# Designing a minibinder for a phage XkdN-like protein

The target is a phage XkdN-like protein, or possibly one domain of it, and the binder is a helical minibinder of 82 residues.

Target sequence: MQEAFYKENAKAFRERECSIAPRFQRDGKEMLWKIRAISQAENAEIWKKSGEDPKRYESMVLAASVVFPDLKGADLQDSYGVMGAENLLEKMLTAGEFASLQEAVEAVNQ

Starting binder: MSEEIRELLEKLMEAVKEGKLSEEEAEEKFEELLEEHPEEFFEHISEASKKARDNEAITNILSRIMMKNMRRQFRYARRKRR

Folding the sequences together gives this model.
């Protein structure tokens, strides 16, 4: 009974494939994004690292939640002329796509 | 109005630091301020929270609030881009 709460017996955090930005395609087919939940420890750490700035926090938590595409990839960041996964998101996504990512991240952490 | 919300935020954080409010009670009060005064909340929360950054309870409360309200922050920032 108590052993159900051990890390090795718990299911992994939720991951979800979802449509965020349909204009990214391969062979005429949309590339789905993979989003993961984050722990409260990660969430608190991101808030601190953001400098307690809601705008910085938002970009940083979204970037941390994306499993695919690999936002830490140097080639991807270079193609947009930025450094840092959080800065990449702000450059590569339209405002609407950014909002869709926010919604997906909120949903996966329910 | 803006300075009143800043002072309320600072008072709430001080009450948590002094143990006068539980984490749950404080979270409810922060959320109430956010619901009633979203623009002023986001305008002042950064400066107020920096004064309390070493407090683990406040960090946990605010990070939960930010996670739950990401889309509201985005809407606020968009309106401020004039």
């Amino acid at each position: 009974m108590q052993e159900a709460f051990y890390k090795e017996n718990a299911k992994a955090f939720r991951e979800r494939e979802c449509s965020i930005a349909p204009r990214f395609q391969r062979d005429g087919k949309e590339m789905l994004w993979k989003i993961r939940a984050i722990s409260q420890a990660e969430n608190a750490e991101i808030w601190k690292k953001s400098g307690e700035d809601p705008k910085r926090y938002e970009s940083m938590v979204l970037a941390a939640s994306v499993v695919f595409p690999d936002l830490k990839g140097a080639d991807l960041q270079d193609s947009y002329g930025v450094m840092g996964a959080e800065n990449l998101l702000e450059k590569m996504l339209t405002a609407g796509e950014f909002a869709s990512l926010q919604e997906a991240v909120e949903a996966v952490n329910q | 109005m803006s300075e009143e919300i800043r002072e309320l935020l600072e008072k709430l954080m001080e009450a948590v630091k002094e143990g006068k409010l539980s984490e749950e009670e404080a979270e409810e009060k922060f959320e109430e301020l956010l619901e009633e005064h979203p623009e002023e909340f986001f305008e002042h929360i950064s400066e107020a929270s920096k004064k309390a950054r070493d407090n683990e309870a406040i960090t946990n409360i605010l990070s939960r609030i930010m996670m739950k309200n990401m889309r509201r922050q985005f809407r606020y920032a968009r309106r401020k881009r004039r």

The site is mostly helical. It combines the target's nonpolar Trp47, Pro54, Tyr57, Val61 and Leu62 with acidic residues such as Glu52 and Glu106. The binder meets it mainly with helices 3 and 4.

All structures and binding outcomes here are computed, not measured. Each mutant is built on the best design so far and compared with it. Mutated residues belong to the binder, and the partners they touch belong to the target.

## 1. Positions 63 and 74

We begin with valine in place of Ser63 and histidine in place of Phe74. The serine hydrogen-bonds to target Gln40 and Asn43, while the phenylalanine rests against Phe98 and Gln102.

Under these mutations, predicted affinity drops sharply. His74 gains a hydrogen bond to Glu58, but Val63 has no hydroxyl to offer Gln40, which may be part of the cost.

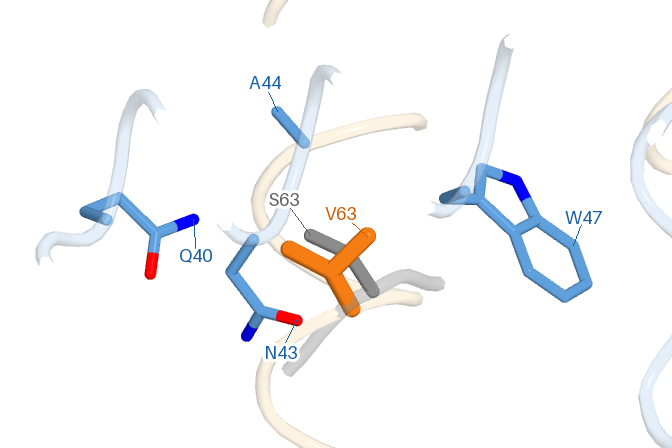
Valine in place of Ser63 near Gln40, Asn43 and Trp47, with the old side chain gray, the new one orange and target residues blue. In every panel, a dashed line is a polar contact in that particular model; the description keeps to bonds found in a majority of the models.

## 2. Positions 35 and 42

This mutant has arginine in place of Glu35, which makes no steady contact, and tryptophan in place of Phe42, which lies against target Pro54.

Here is the prediction: it binds better, and both mutations are kept. Trp42 still touches Pro54 and Arg35 remains free, so the contacts do not explain the gain.

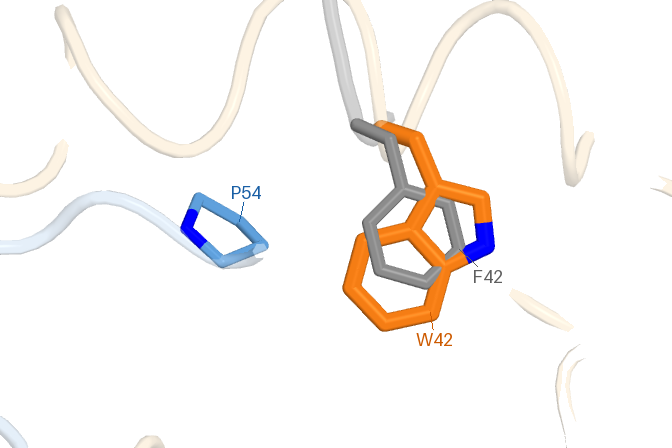
Tryptophan in place of Phe42, with target Pro54.

## 3. Positions 49 and 75

Next come arginine in place of Ser49, which sits against target Glu52, and lysine in place of Arg75, which has no steady partner.

Predicted affinity stands far below that of the best design so far. No reliable bound structure emerges, so any explanation is tentative, but arginine may be too large for position 49.

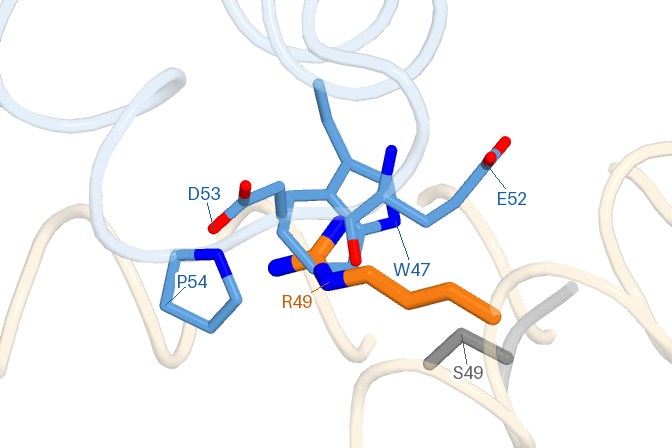
Arginine in place of Ser49, laid onto the earlier design's pose near target Trp47 and Glu52.

## 4. Positions 59 and 66

Asparagine goes in place of Thr59, which touches target Ala44 and Lys48, and leucine in place of Met66, which touches Trp47, Pro54 and Tyr57.

With this pair, computed affinity goes down. Asn59 shifts to Trp47, and Leu66 no longer reaches Pro54. Flexible, unbranched methionine may fit this nonpolar patch more closely.

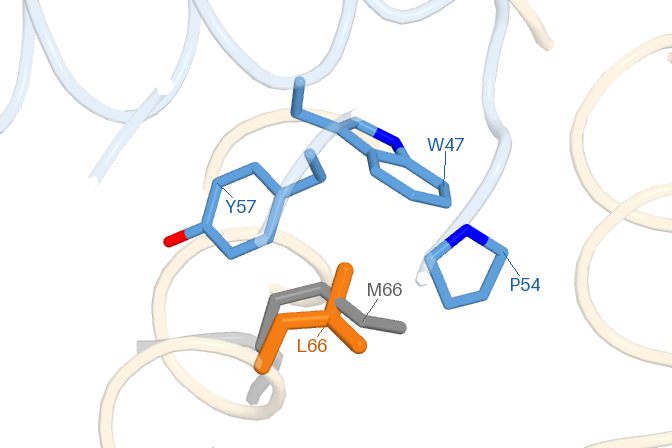
Leucine in place of Met66, with target Trp47, Pro54 and Tyr57.

## 5. Positions 50, 67 and 70

Here we have arginine in place of Lys50 and phenylalanine in place of both Met67 and Met70. Lys50 only grazes target Gly51 and Glu52. Met67 touches Ile38, Asn43 and Asn109, and Met70 touches the target's Val61, Leu62 and Glu106.

This mutant is predicted to bind better, and all three mutations carry forward. Arg50 hydrogen-bonds to the backbone of Gly51. Phe67 meets Asn43, Val61 and Asn109, while Phe70 meets target Leu62, Gln102 and Val105. The rings plausibly fill this partly nonpolar surface well, though their effect cannot be separated from the arginine's.

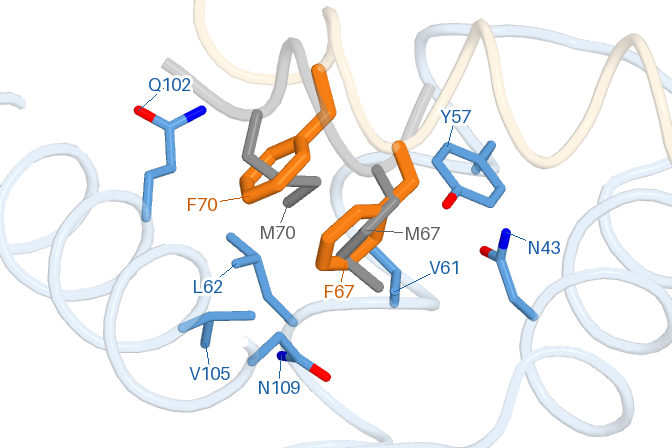
Phenylalanine in place of Met67 and Met70, with target Asn43, Val61, Leu62 and Val105.

## 6. Positions 73 and 74

Now consider arginine in place of Gln73, which brushes target Pro54 and Lys55, and leucine in place of Phe74, which by now has no steady contact.

Modelled affinity stands above that of the best design so far, and this mutant takes over. Arg73 forms a salt bridge with Glu58, and Leu74 settles against Gln102 and Glu106. Both positions now engage the target, which probably explains the gain.

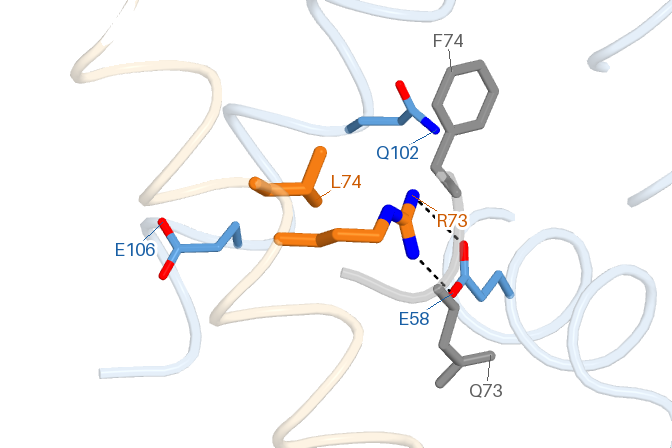
Arginine in place of Gln73 and leucine in place of Phe74, with the old binder laid onto the new pose near target Glu58, Gln102 and Glu106.

## 7. Positions 62 and 66

This mutant has serine in place of the binder's Leu62 and tyrosine in place of Met66. Both original residues touch target Trp47, and Met66 also reaches Pro54 and Tyr57.

Under these mutations, predicted affinity falls steeply. The new residues keep the same partners, but helix 3 loses contacts with Pro54 and Glu52. Serine may cover Trp47 poorly, or the bulky tyrosine may displace that helix.

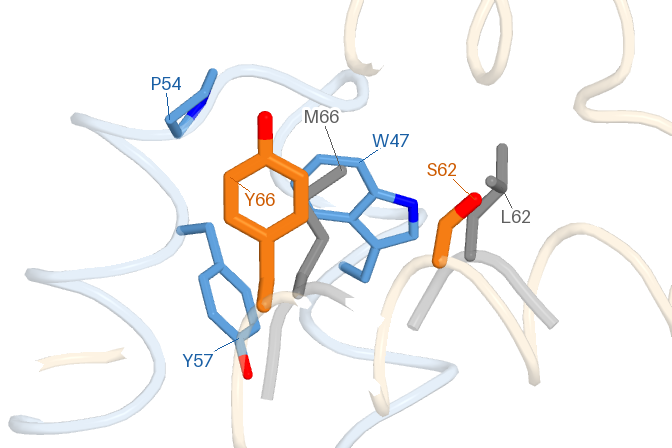
Serine in place of binder Leu62 and tyrosine in place of Met66, with target Trp47, Pro54 and Tyr57.

## 8. Positions 70, 74 and 78

We put threonine in place of Phe70, methionine in place of Leu74 and asparagine in place of Arg78. Phe70 touches the target's Glu58, Leu62 and Val105, Leu74 touches Gln102 and Glu106, and Arg78 forms a salt bridge with Glu106.

The prediction is that this mutant binds worse. Thr70 touches only Tyr57 and Glu58, Met74 moves to Phe98, and Asn78 has no steady partner. Lost nonpolar coverage and lost charge pairing may both matter.

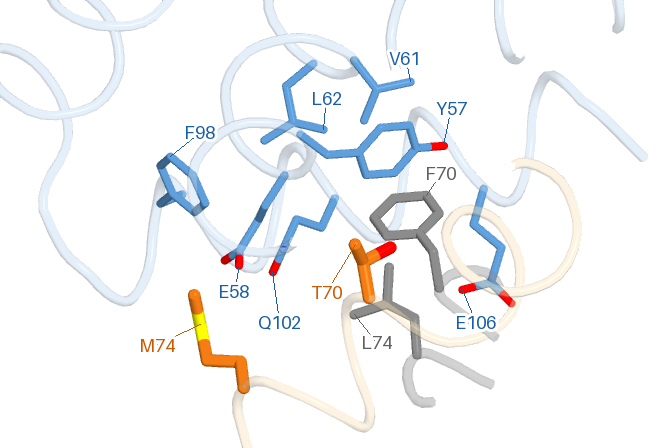
Threonine in place of Phe70 and methionine in place of Leu74, with target Glu58, Leu62, Phe98 and Glu106.

## 9. Positions 62 and 75

Lysine goes in place of the binder's Leu62, beside target Trp47, and isoleucine in place of Arg75, which now forms a salt bridge with Glu106.

Computed affinity stands far below that of the best design so far, and the binder's placement is uncertain. Putting charge at a nonpolar contact and removing it beside a glutamate could each be costly.

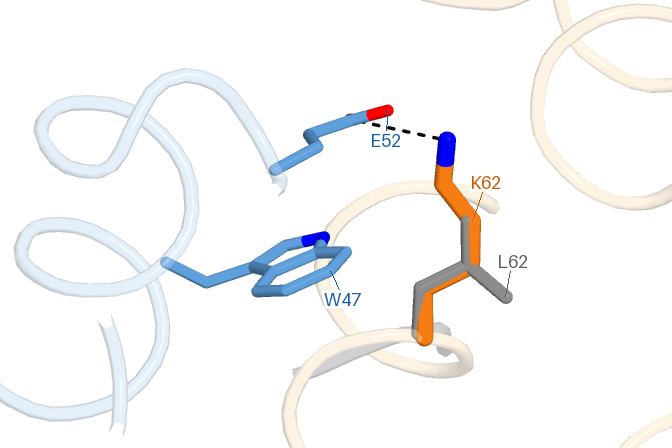
Lysine in place of binder Leu62, with target Trp47 and Glu52.

## 10. Positions 49 and 78

Here methionine stands in place of both Ser49, which touches target Glu52, and Arg78, which pairs with Glu106.

With this pair, predicted affinity plunges, and no dependable bound structure appears. Crowding at position 49 is again possible, and methionine at 78 cannot form a salt bridge.

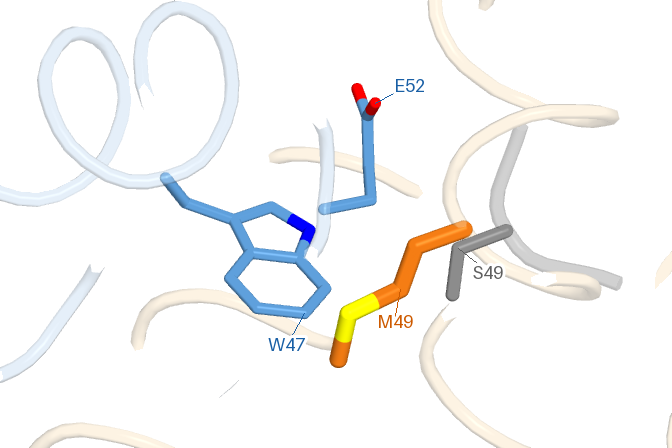
Methionine in place of Ser49, laid onto the earlier design's pose near target Trp47 and Glu52.

## 11. Positions 73, 74 and 78

This mutant has methionine in place of Arg73, alanine in place of Leu74 and glutamate in place of Arg78. The arginines pair with target Glu58 and Glu106, respectively, and the leucine touches Gln102 and Glu106.

It is predicted to bind worse. Met73 turns to Pro54, Ala74 hardly reaches the target, and Glu78 finds no steady partner. This acidic surface seems to prefer positive neighbors.

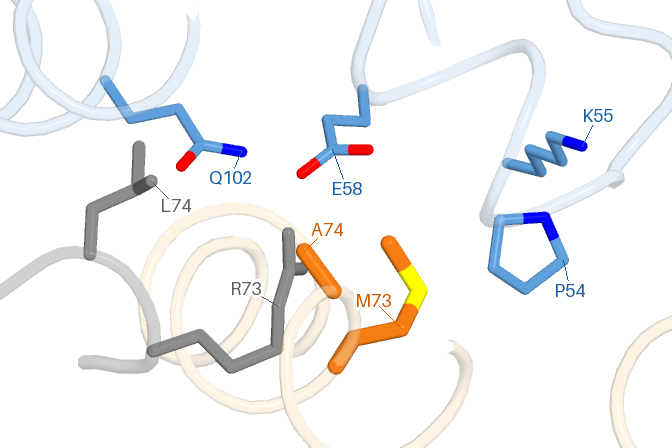
Methionine in place of Arg73 and alanine in place of Leu74, with the old binder laid onto the new pose near target Pro54, Glu58 and Gln102.

## 12. Positions 49, 53 and 71

Next are tyrosine in place of Ser49, asparagine in place of Arg53 and glutamine in place of Arg71. Ser49 touches target Glu52. Arg53 pairs with Glu52 and Arg71 with Glu106, and they hydrogen-bond to the backbones of Lys48 and Asn109, respectively.

Modelled affinity stands far below that of the best design so far. Tyr49 reaches Trp47, and Gln71 hydrogen-bonds to the backbone of Glu106, but Asn53 loses contact. The missing salt bridges and the bulk at 49 are likely contributors.

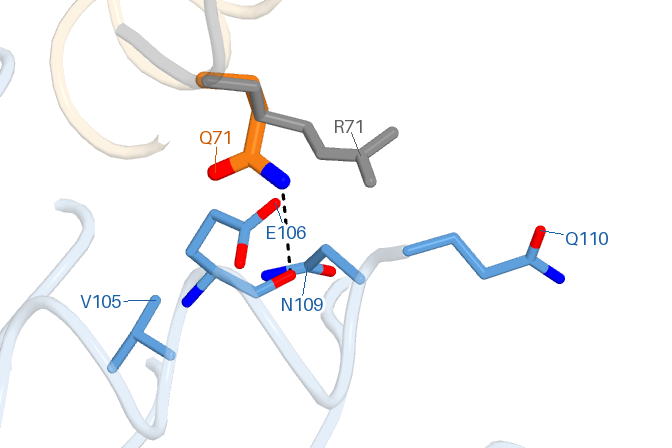
Glutamine in place of Arg71, with target Glu106 and Asn109.

## 13. Positions 50 and 59

Methionine goes in place of Arg50, which hydrogen-bonds to the backbone of target Gly51, and glutamate in place of Thr59, which touches Ala44.

Under these mutations, predicted affinity drops sharply. Met50 loses the hydrogen bond. Glu59 touches Lys48 but lies near the like charge of Glu52, and the binder's Arg53 lets go of Glu52. Repulsion may be unsettling this loop contact.

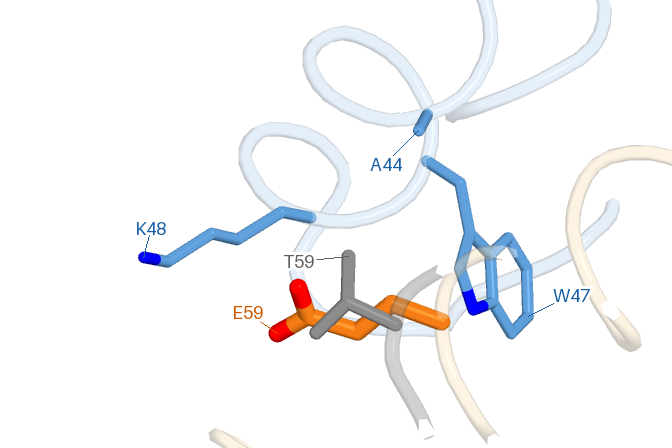
Glutamate in place of Thr59, with target Ala44, Trp47 and Lys48.

## 14. Positions 64, 78 and 81

We put proline in place of Arg64, glutamine in place of Arg78 and isoleucine in place of Arg81. Arg64 skims target Gln40 and Asn43, while Arg78 pairs with Glu106 and Arg81 with Glu103.

This mutant is expected to bind much worse. Pro64 touches Gln40, but both salt bridges vanish. Proline also lacks the amide hydrogen that a helix uses for backbone bonding, so it may distort helix 4.

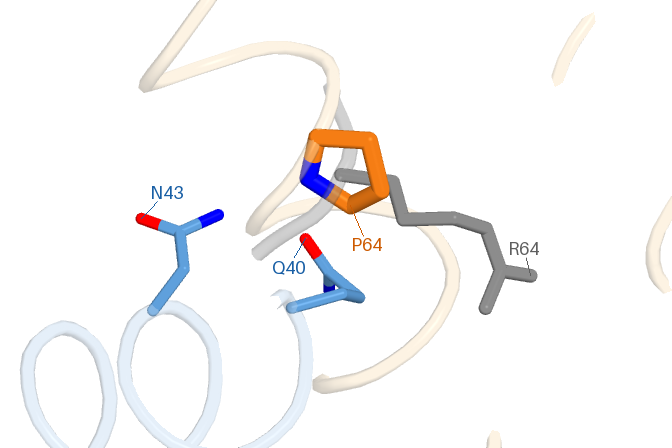
Proline in place of Arg64, with target Gln40 and Asn43.

## 15. Positions 45 and 73

Here we have leucine in place of Ile45, which grazes target Pro54, and phenylalanine in place of Arg73, the partner of Glu58.

Predicted affinity stands far below that of the best design so far. Leu45 remains marginal, and Phe73 lies against Pro54 and Lys55. As with methionine at 73, nonpolar contact seems a poor substitute for the salt bridge.

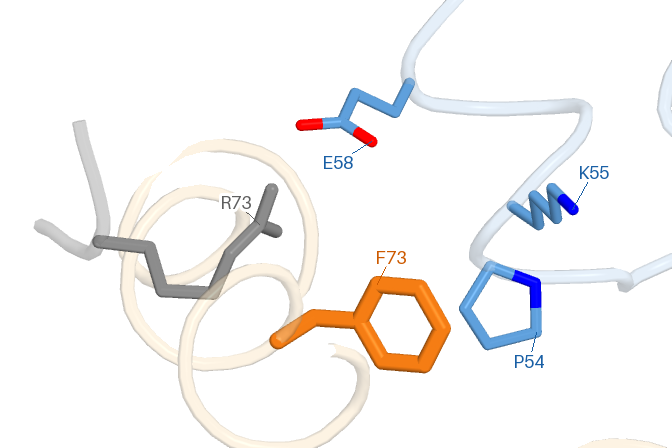
Phenylalanine in place of Arg73, with the old binder laid onto the new pose near target Pro54, Lys55 and Glu58.

## 16. Positions 50 and 71

This mutant has lysine in place of Arg50 and tyrosine in place of Arg71. The arginines hydrogen-bond to the backbones of target Gly51 and Asn109, respectively, and Arg71 also pairs with Glu106.

With this pair, computed affinity falls steeply. Lys50 scarcely contacts the loop, and Tyr71 merely rests on Glu106. Arginine's guanidinium group may matter for its reach and hydrogen bonding as well as its charge.

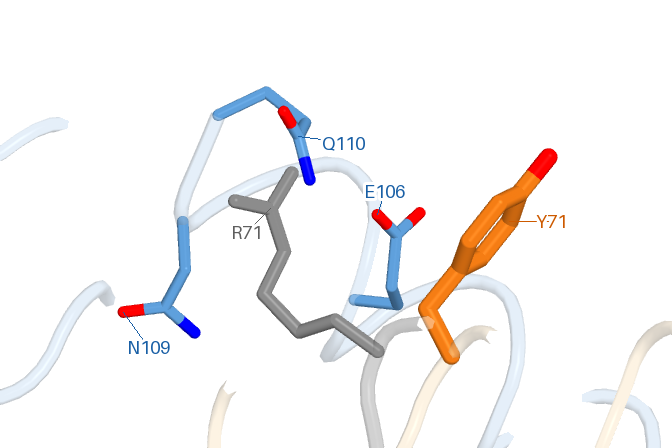
Tyrosine in place of Arg71, with target Glu106, Asn109 and Gln110.

## 17. Positions 53 and 67

Glycine goes in place of Arg53, which holds target Lys48 and Glu52, and leucine in place of Phe67, which touches Ile38, Asn43, Tyr57 and Asn109.

The prediction is weaker binding. Gly53 makes no steady contact, and Leu67 no longer reaches Ile38. A new salt bridge between the binder's Asp54 and target Lys48 apparently does not compensate.

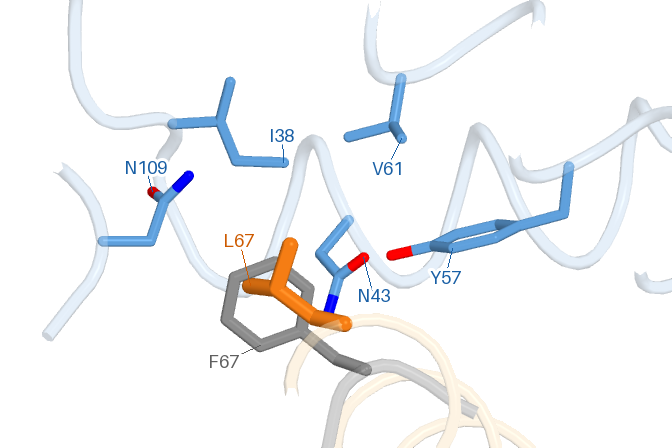
Leucine in place of Phe67, with target Ile38, Asn43 and Asn109.

## What the target wants

The best design overall is mutant 6, which carries Arg35, Trp42, Arg50, Phe67, Phe70, Arg73 and Leu74. It has a confidently modelled interface and is predicted to bind far better than the starting binder.

Final binder: MSEEIRELLEKLMEAVKEGKLSEEEAEEKFEELLREHPEEFWEHISEASRKARDNEAITNILSRIMFKNFRRRLRYARRKRR

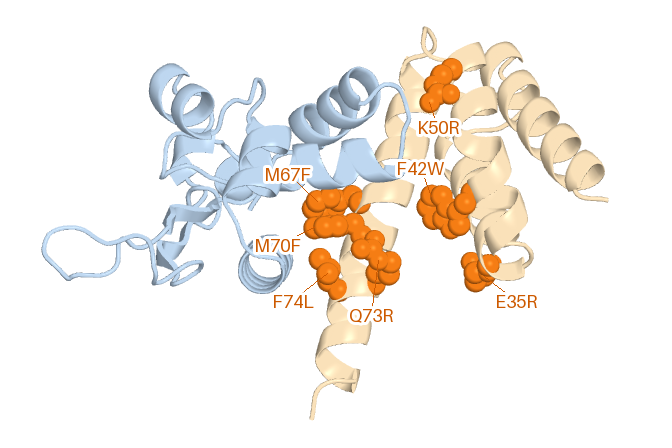
The final complex, with the target pale blue, the binder pale orange and side chains that differ from the start as orange spheres.

Every mutant combines mutations, so preferences at single positions are inferences. The predictions favor a nonpolar center on helix 4. The binder's Leu62 and Met66 cover target Trp47, Phe67 reaches Ile38, Phe70 covers the target's Leu62 and Val105, and Leu74 lies against Gln102. From helix 3, Trp42 rests on target Pro54.

Around this center, the predictions favor arginine: at binder positions 50 and 53 for the target's Gly51–Glu52 loop, at 73 for Glu58, at 71, 75 and 78 for Glu106, and at 81 for Glu103. Small hydroxyl-bearing residues appear to suit positions 49, 59 and 63.

The predictions argue against bulk at 49, polar residues at binder position 62, leucine or tyrosine at 66, negative charge near the target's glutamates, proline within helix 4, and trading the contacting arginines for neutral side chains.